Mutations in a minibinder against a Roseobacteraceae thermonuclease family protein

The starting design was a 93-residue minibinder that rested a helix, a strand and nearby loops against a thermonuclease family protein from Roseobacteraceae. Nothing was measured in the lab: every structure and effect described here was computed.

Target sequence: MIELATMLKLFYQMQKLAALAGLLVTIGTASATAGTLRPEQIRVIDGDTIEVDGQSYRLVGYDTPETYFAQCDFELALGTAATERLENLIAGGPLIELKKMPGLDRYNRKLGRLFVGRRNVSEILISENLARPYSGGRRAGWCE

Starting design: MLRERADLALGREVDGYRIRVYLFRNPRRALPDDGSPGIYIEITREDEDGRVYRSRRFYPLRPSVLTEAAAEKILAQMAKHARDLRVDYELVR

The binder's helix lay along a target helix, with Ile74, Gln77, Met78 and His81 covering the target's stretch from Asp73 to Thr80, and Lys73 forming salt bridges to target Glu84 and Glu87. From the binder's strand, Arg57 and Tyr59 touched target Phe74. One binder loop brought Leu61, Arg62 and Val65 to the target's Glu128–Leu130 segment, while another placed Leu85, Arg86 and Val87 by target Asp73. Each design below was made from the best one so far, called the parent, and compared with it. Mutations always refer to the binder.

The predicted consequence of Ser64→Gln with Lys73→Tyr was much weaker binding. Ser64, in a loop, had only grazed target Arg85 and Glu128, whereas Lys73 had paired with the target's glutamates. Tyrosine lacks the positive charge for that pairing. The design could not be placed reliably on the target, and the two mutations could not be judged separately here.

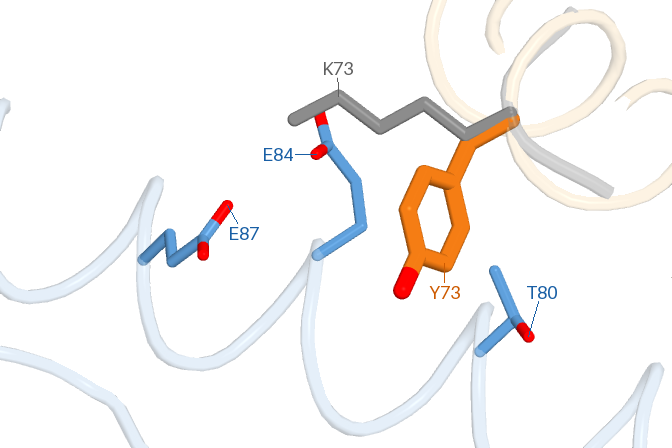
Lys73→Tyr overlaid on the parent's pose near target Thr80, Glu84 and Glu87, with the old side chain gray, the new one orange and target residues blue. Here and below, any dashes link polar atoms that lie close in one sampled model; the text follows the consensus of the predictions, so the two can differ.

The variant with Lys73→Ala alone behaved in the prediction as a severely compromised binder, with no dependable pose. Alanine can neither reach target Glu84 and Glu87 nor complement their charge. Losing the lysine was therefore enough for a large setback, even without a bulky replacement.

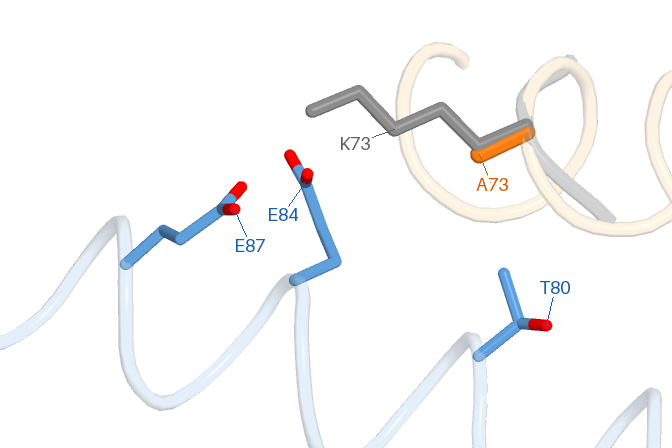
Lys73→Ala overlaid on the parent's pose near target Thr80, Glu84 and Glu87.

Following Arg86→Leu, the modelled complex showed greatly impaired binding and no settled arrangement. This loop arginine had made a backbone-to-backbone hydrogen bond with target Asp73. Leucine could in principle make the same bond, so the side chain may have helped through the loop's shape or its attraction to an acidic surface.

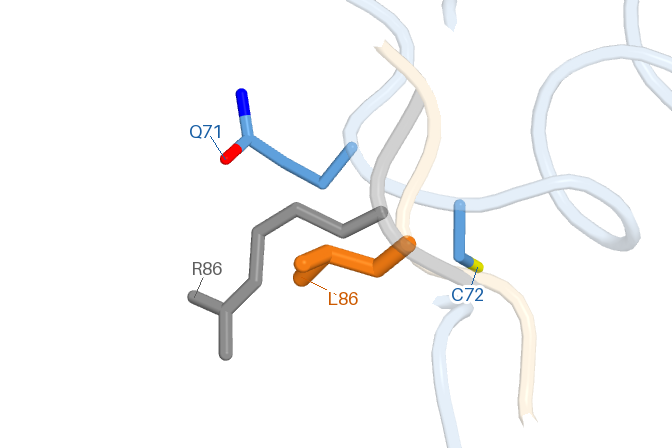
Arg86→Leu beside target Gln71 and Cys72.

Our model estimated that His81→Arg greatly boosted binding. The histidine, on the binder's helix, had simply leaned on target Leu76. Arginine kept that contact and added hydrogen bonds to the backbone of target Thr67, Tyr68 and Ala70, while binder Arg86 settled against target Cys72. A long side chain tipped with hydrogen-bond donors probably suited the exposed carbonyls of this target loop. This design became the parent.

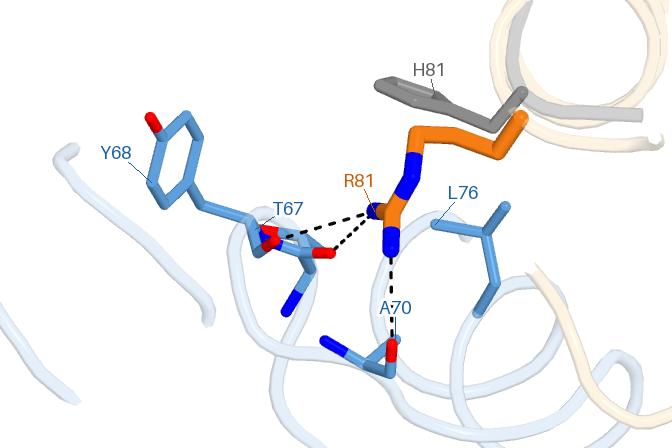
His81→Arg with target Thr67, Tyr68, Ala70 and Leu76.

The expected consequence of Val87→Asn was a steep drop in binding. Valine had rested against target Asp73, and asparagine added hydrogen bonds to that residue's side chain and backbone. Other contacts shifted, with the binder gaining bonds to target Asn129 and Glu144 but losing Tyr59's contact with target Ala77 and Met78's with target Leu76. The new polar bonds may have come at the expense of the overall fit.

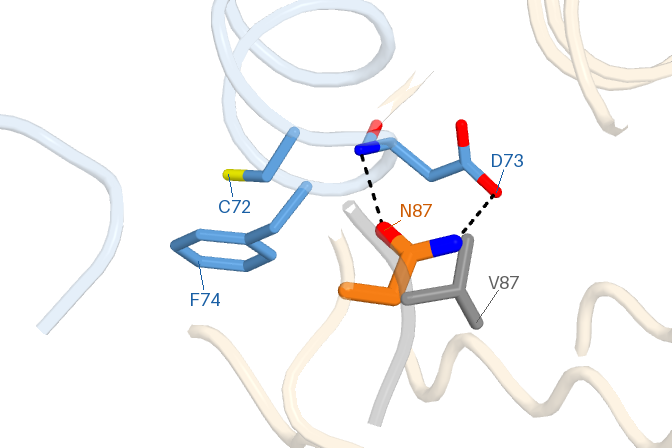
Val87→Asn with target Cys72, Asp73 and Phe74.

Variant Lys73→Ile was predicted to be a far poorer binder, and its position on the target was uncertain. In this parent the lysine only brushed target Thr80, so lost contacts did not explain the result. Its charge may still have mattered near the target's glutamates.

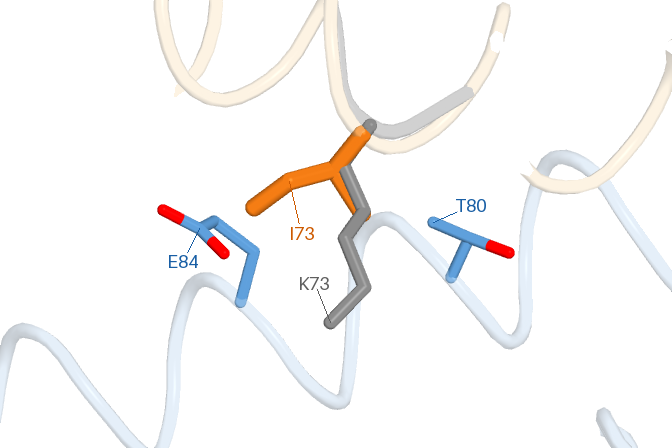
Lys73→Ile overlaid on the parent's pose near target Thr80 and Glu84.

Following Arg81→His together with Val87→Phe, the complex showed sharply impaired binding in the model. Histidine still touched target Leu76 but gave up the bonds to the target loop, and phenylalanine found no steady partner where valine had met target Asp73. Binder Arg86 also lost its hold on target Gln71, Cys72 and Asp73. Reversing the earlier gain probably contributed, though either mutation could have done harm.

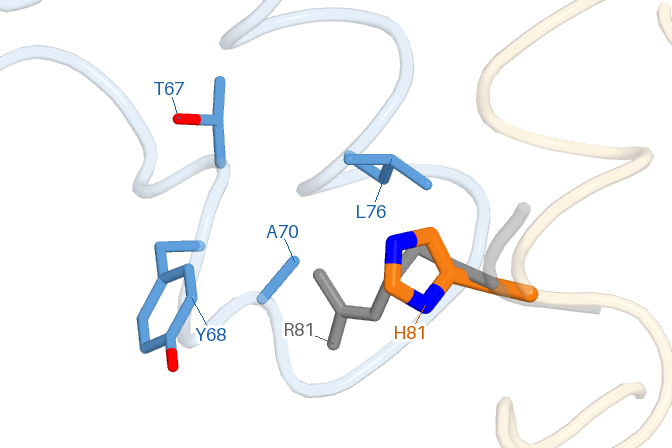
Arg81→His with target Thr67, Tyr68, Ala70 and Leu76.

Our model estimated that Leu85→Phe greatly diminished binding. The loop leucine had nestled against target Ala70, Gln71, Cys72 and Leu76, and the ring kept these contacts while adding Asp73. Binder Ile41 and Ile43 gained contacts, but Tyr59 left target Ala77, Met78 left target Leu76, and Arg86 lost its backbone bond to target Gln71. The larger side chain seemed to push the binder into a less favorable seat.

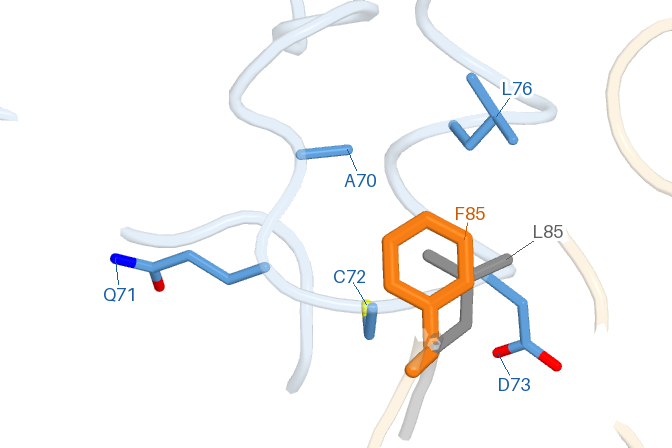
Leu85→Phe with target Ala70, Gln71, Cys72, Asp73 and Leu76.

The computed consequence of Val87→Phe on its own was much weaker binding. The ring touched target Asp73 as valine had, and binder Tyr59 gained a hydrogen bond to that aspartate. However, binder Val65, Ile74 and Arg86 lost contacts with target Leu130, Ala77 and Gln71, respectively. Extra bulk here apparently disturbed the fit well beyond its own loop.

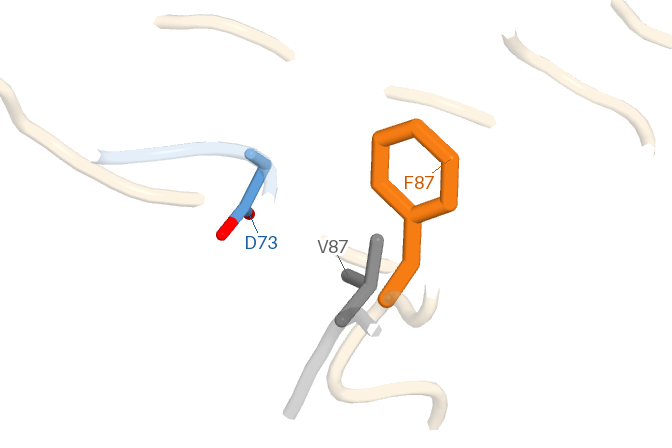
Val87→Phe beside target Asp73.

Variant Val65→Trp was predicted to bind about as well as the parent. Tryptophan retained valine's contacts with target Arg85 and Leu130 and reached target Ala81, while binder Ile74 slipped off target Ala77. This loop site seemed to have room for a large hydrophobic group without rewarding it, and the mutation was not kept.

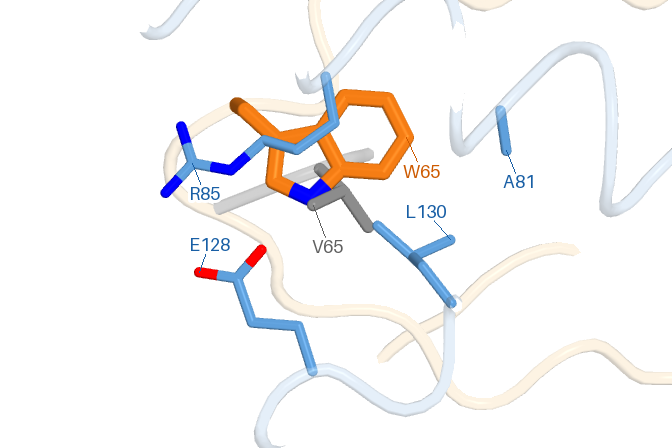
Val65→Trp with target Ala81, Arg85, Glu128 and Leu130.

Following Ala70→Lys, the modelled complex showed severely impaired binding and lacked a trustworthy pose. This alanine on the binder's helix had made only faint contact with target Glu84. Although lysine could complement that acid, it may have been too long for the space or been repelled by target Arg85.

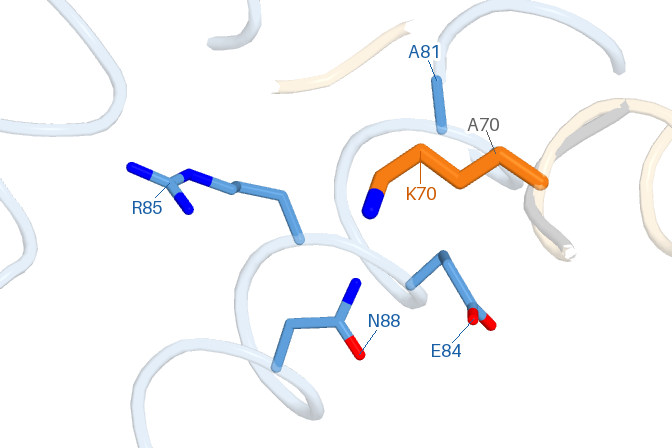
Ala70→Lys overlaid on the parent's pose near target Ala81, Glu84, Arg85 and Asn88.

Our model estimated that Ala30→Ser with Tyr59→Leu boosted binding. Binder position 30, in a loop, had no lasting target contact before or after. On the strand, tyrosine had touched target Phe74 and Ala77, and leucine also engaged target Leu78. A compact aliphatic side chain plausibly fitted this hydrophobic patch better, but neither mutation was tried alone. Both were carried into the new parent.

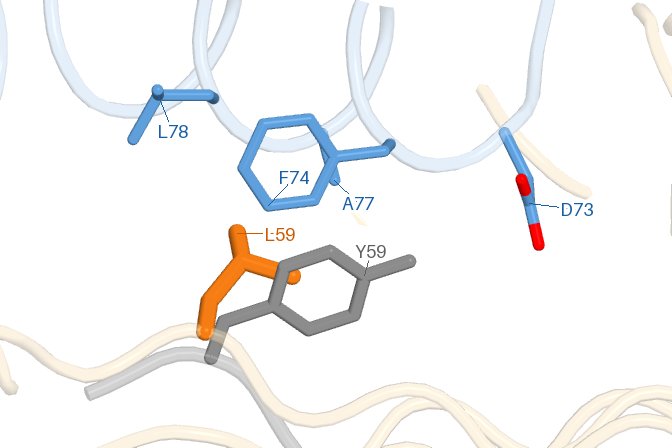
Tyr59→Leu with target Asp73, Phe74, Ala77 and Leu78.

The predicted consequence of Met78→Leu was stronger binding. Methionine had reached from the binder's helix to target Asp73, Leu76 and Ala77, whereas leucine touched only Asp73. Meanwhile, binder Ile41 gained contact with target Asp73, and Leu61 with target Asn129. The shorter, less flexible side chain may have let the surrounding surfaces settle together. This design became the parent.

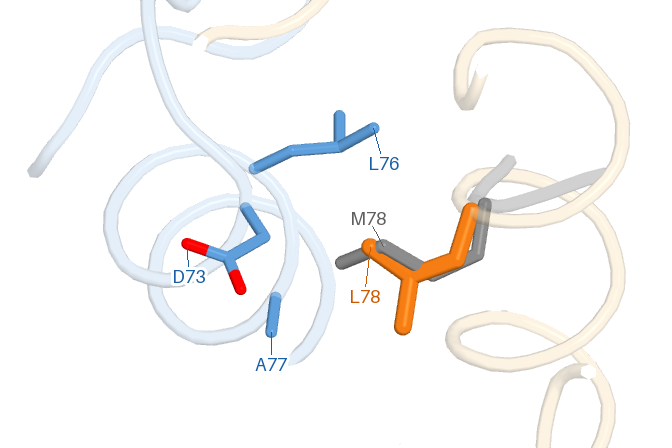
Met78→Leu with target Asp73, Leu76 and Ala77.

Variant Arg62→Ala behaved in the model as a binder roughly equivalent to the parent and was not adopted. Alanine still touched target Glu128 but lost arginine's hydrogen bond to the backbone of target Ser127. That bond, made from a binder loop, apparently contributed little.

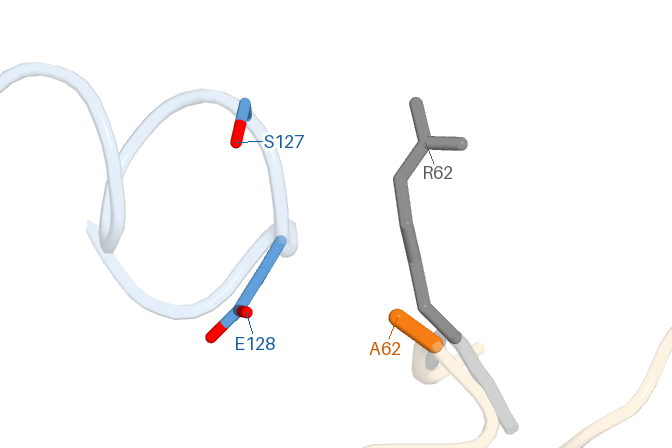
Arg62→Ala with target Ser127 and Glu128.

Following Val65→Pro, the complex was predicted to show greatly impaired binding, and no convincing pose emerged. Valine had sat against target Arg85, Glu128 and Leu130. Since tryptophan was tolerated here in an earlier parent, the likely problem was proline's restricted backbone or missing amide hydrogen, either of which could reshape the loop.

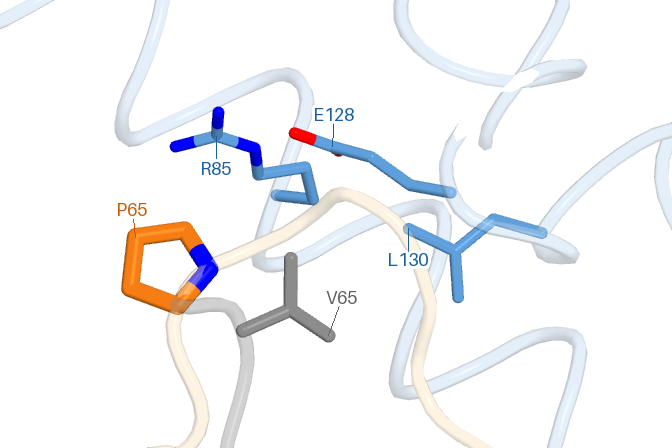
Val65→Pro overlaid on the parent's pose near target Arg85, Glu128 and Leu130.

Our model estimated that Arg62→Pro left binding essentially unchanged. Proline gave up the bond to target Ser127 but touched target Glu128 and Leu130. Binder Ser64 gained a hydrogen bond to target Arg85, while Ile41 and Leu61 lost contacts. This part of the loop seemed able to accommodate proline, and the parent was retained.

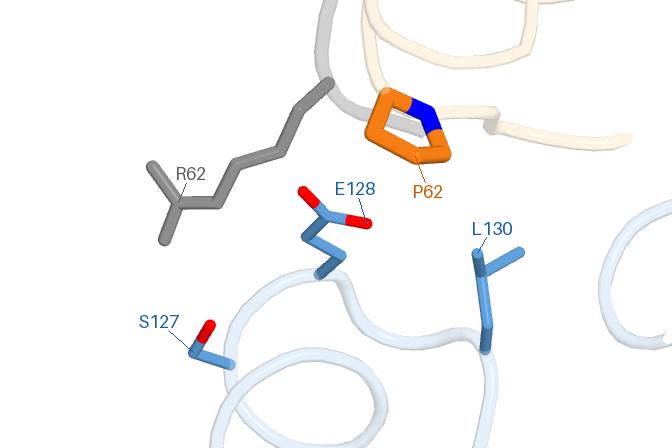
Arg62→Pro with target Ser127, Glu128 and Leu130.

The expected consequence of Arg62→Ala with Val87→Asp was far weaker binding. Alanine again lost the bond to target Ser127. Aspartate touched target Cys72 and bonded to the backbone of target Asp73, but brought its negative charge close to that residue's own. Binder Arg86 lost its contacts with target Cys72, Asp73 and Cys143. As Arg62→Ala alone had been neutral, the aspartate was the likely cause.

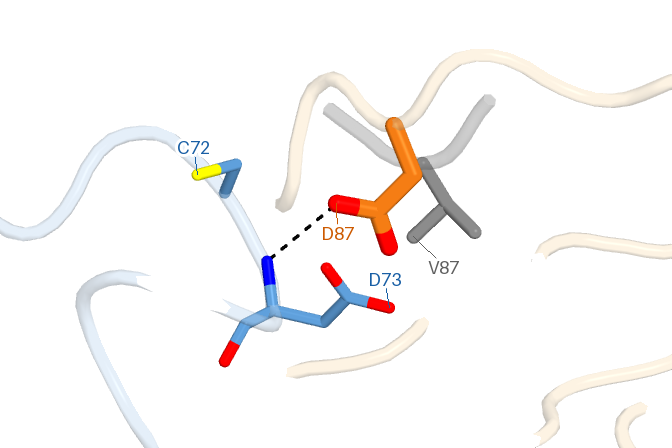
Val87→Asp with target Cys72 and Asp73.

The best design overall carried Ala30→Ser, Tyr59→Leu, Met78→Leu and His81→Arg. It had a confidently modelled interface and was predicted to bind far better than the starting design.

Final design: MLRERADLALGREVDGYRIRVYLFRNPRRSLPDDGSPGIYIEITREDEDGRVYRSRRFLPLRPSVLTEAAAEKILAQLAKRARDLRVDYELVR

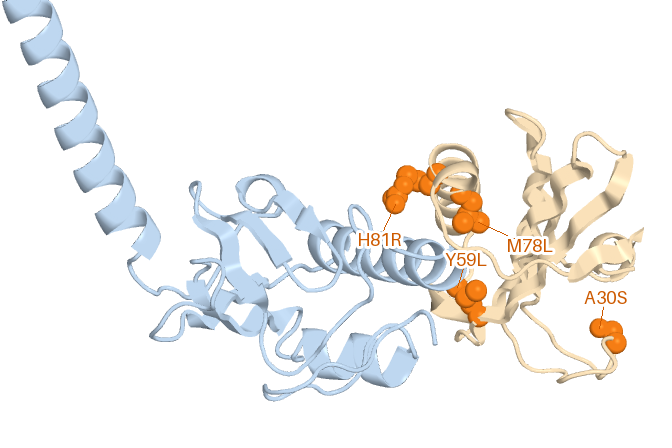
The final complex, with the target pale blue, the binder pale orange and side chains that differ from the start as orange spheres.

On this target, the predictions favored a binder with polar anchors at both ends of its contact helix. Binder Arg81 supplied hydrogen bonds to the backbone of the target's Thr67–Ala70 loop, and binder Lys73 supplied a positive charge near target Glu84 and Glu87. Between them, the target's helical face from Asp73 to Leu78 appeared to suit medium-sized aliphatic side chains, with leucine favored at binder position 78 and, less certainly, at 59. The binder loop beside target Cys72 and Asp73 did best with Leu85, Arg86 and Val87 intact.

The predictions argued against uncharged replacements at binder position 73, lysine at 70, proline at 65, leucine at 86, phenylalanine at 85 or 87, and asparagine or aspartate at 87. Position 62 was permissive, and 65 accepted a larger hydrophobic group. Added contacts at a mutated residue were a poor guide to predicted binding, which seemed to depend more on keeping the rest of the interface seated.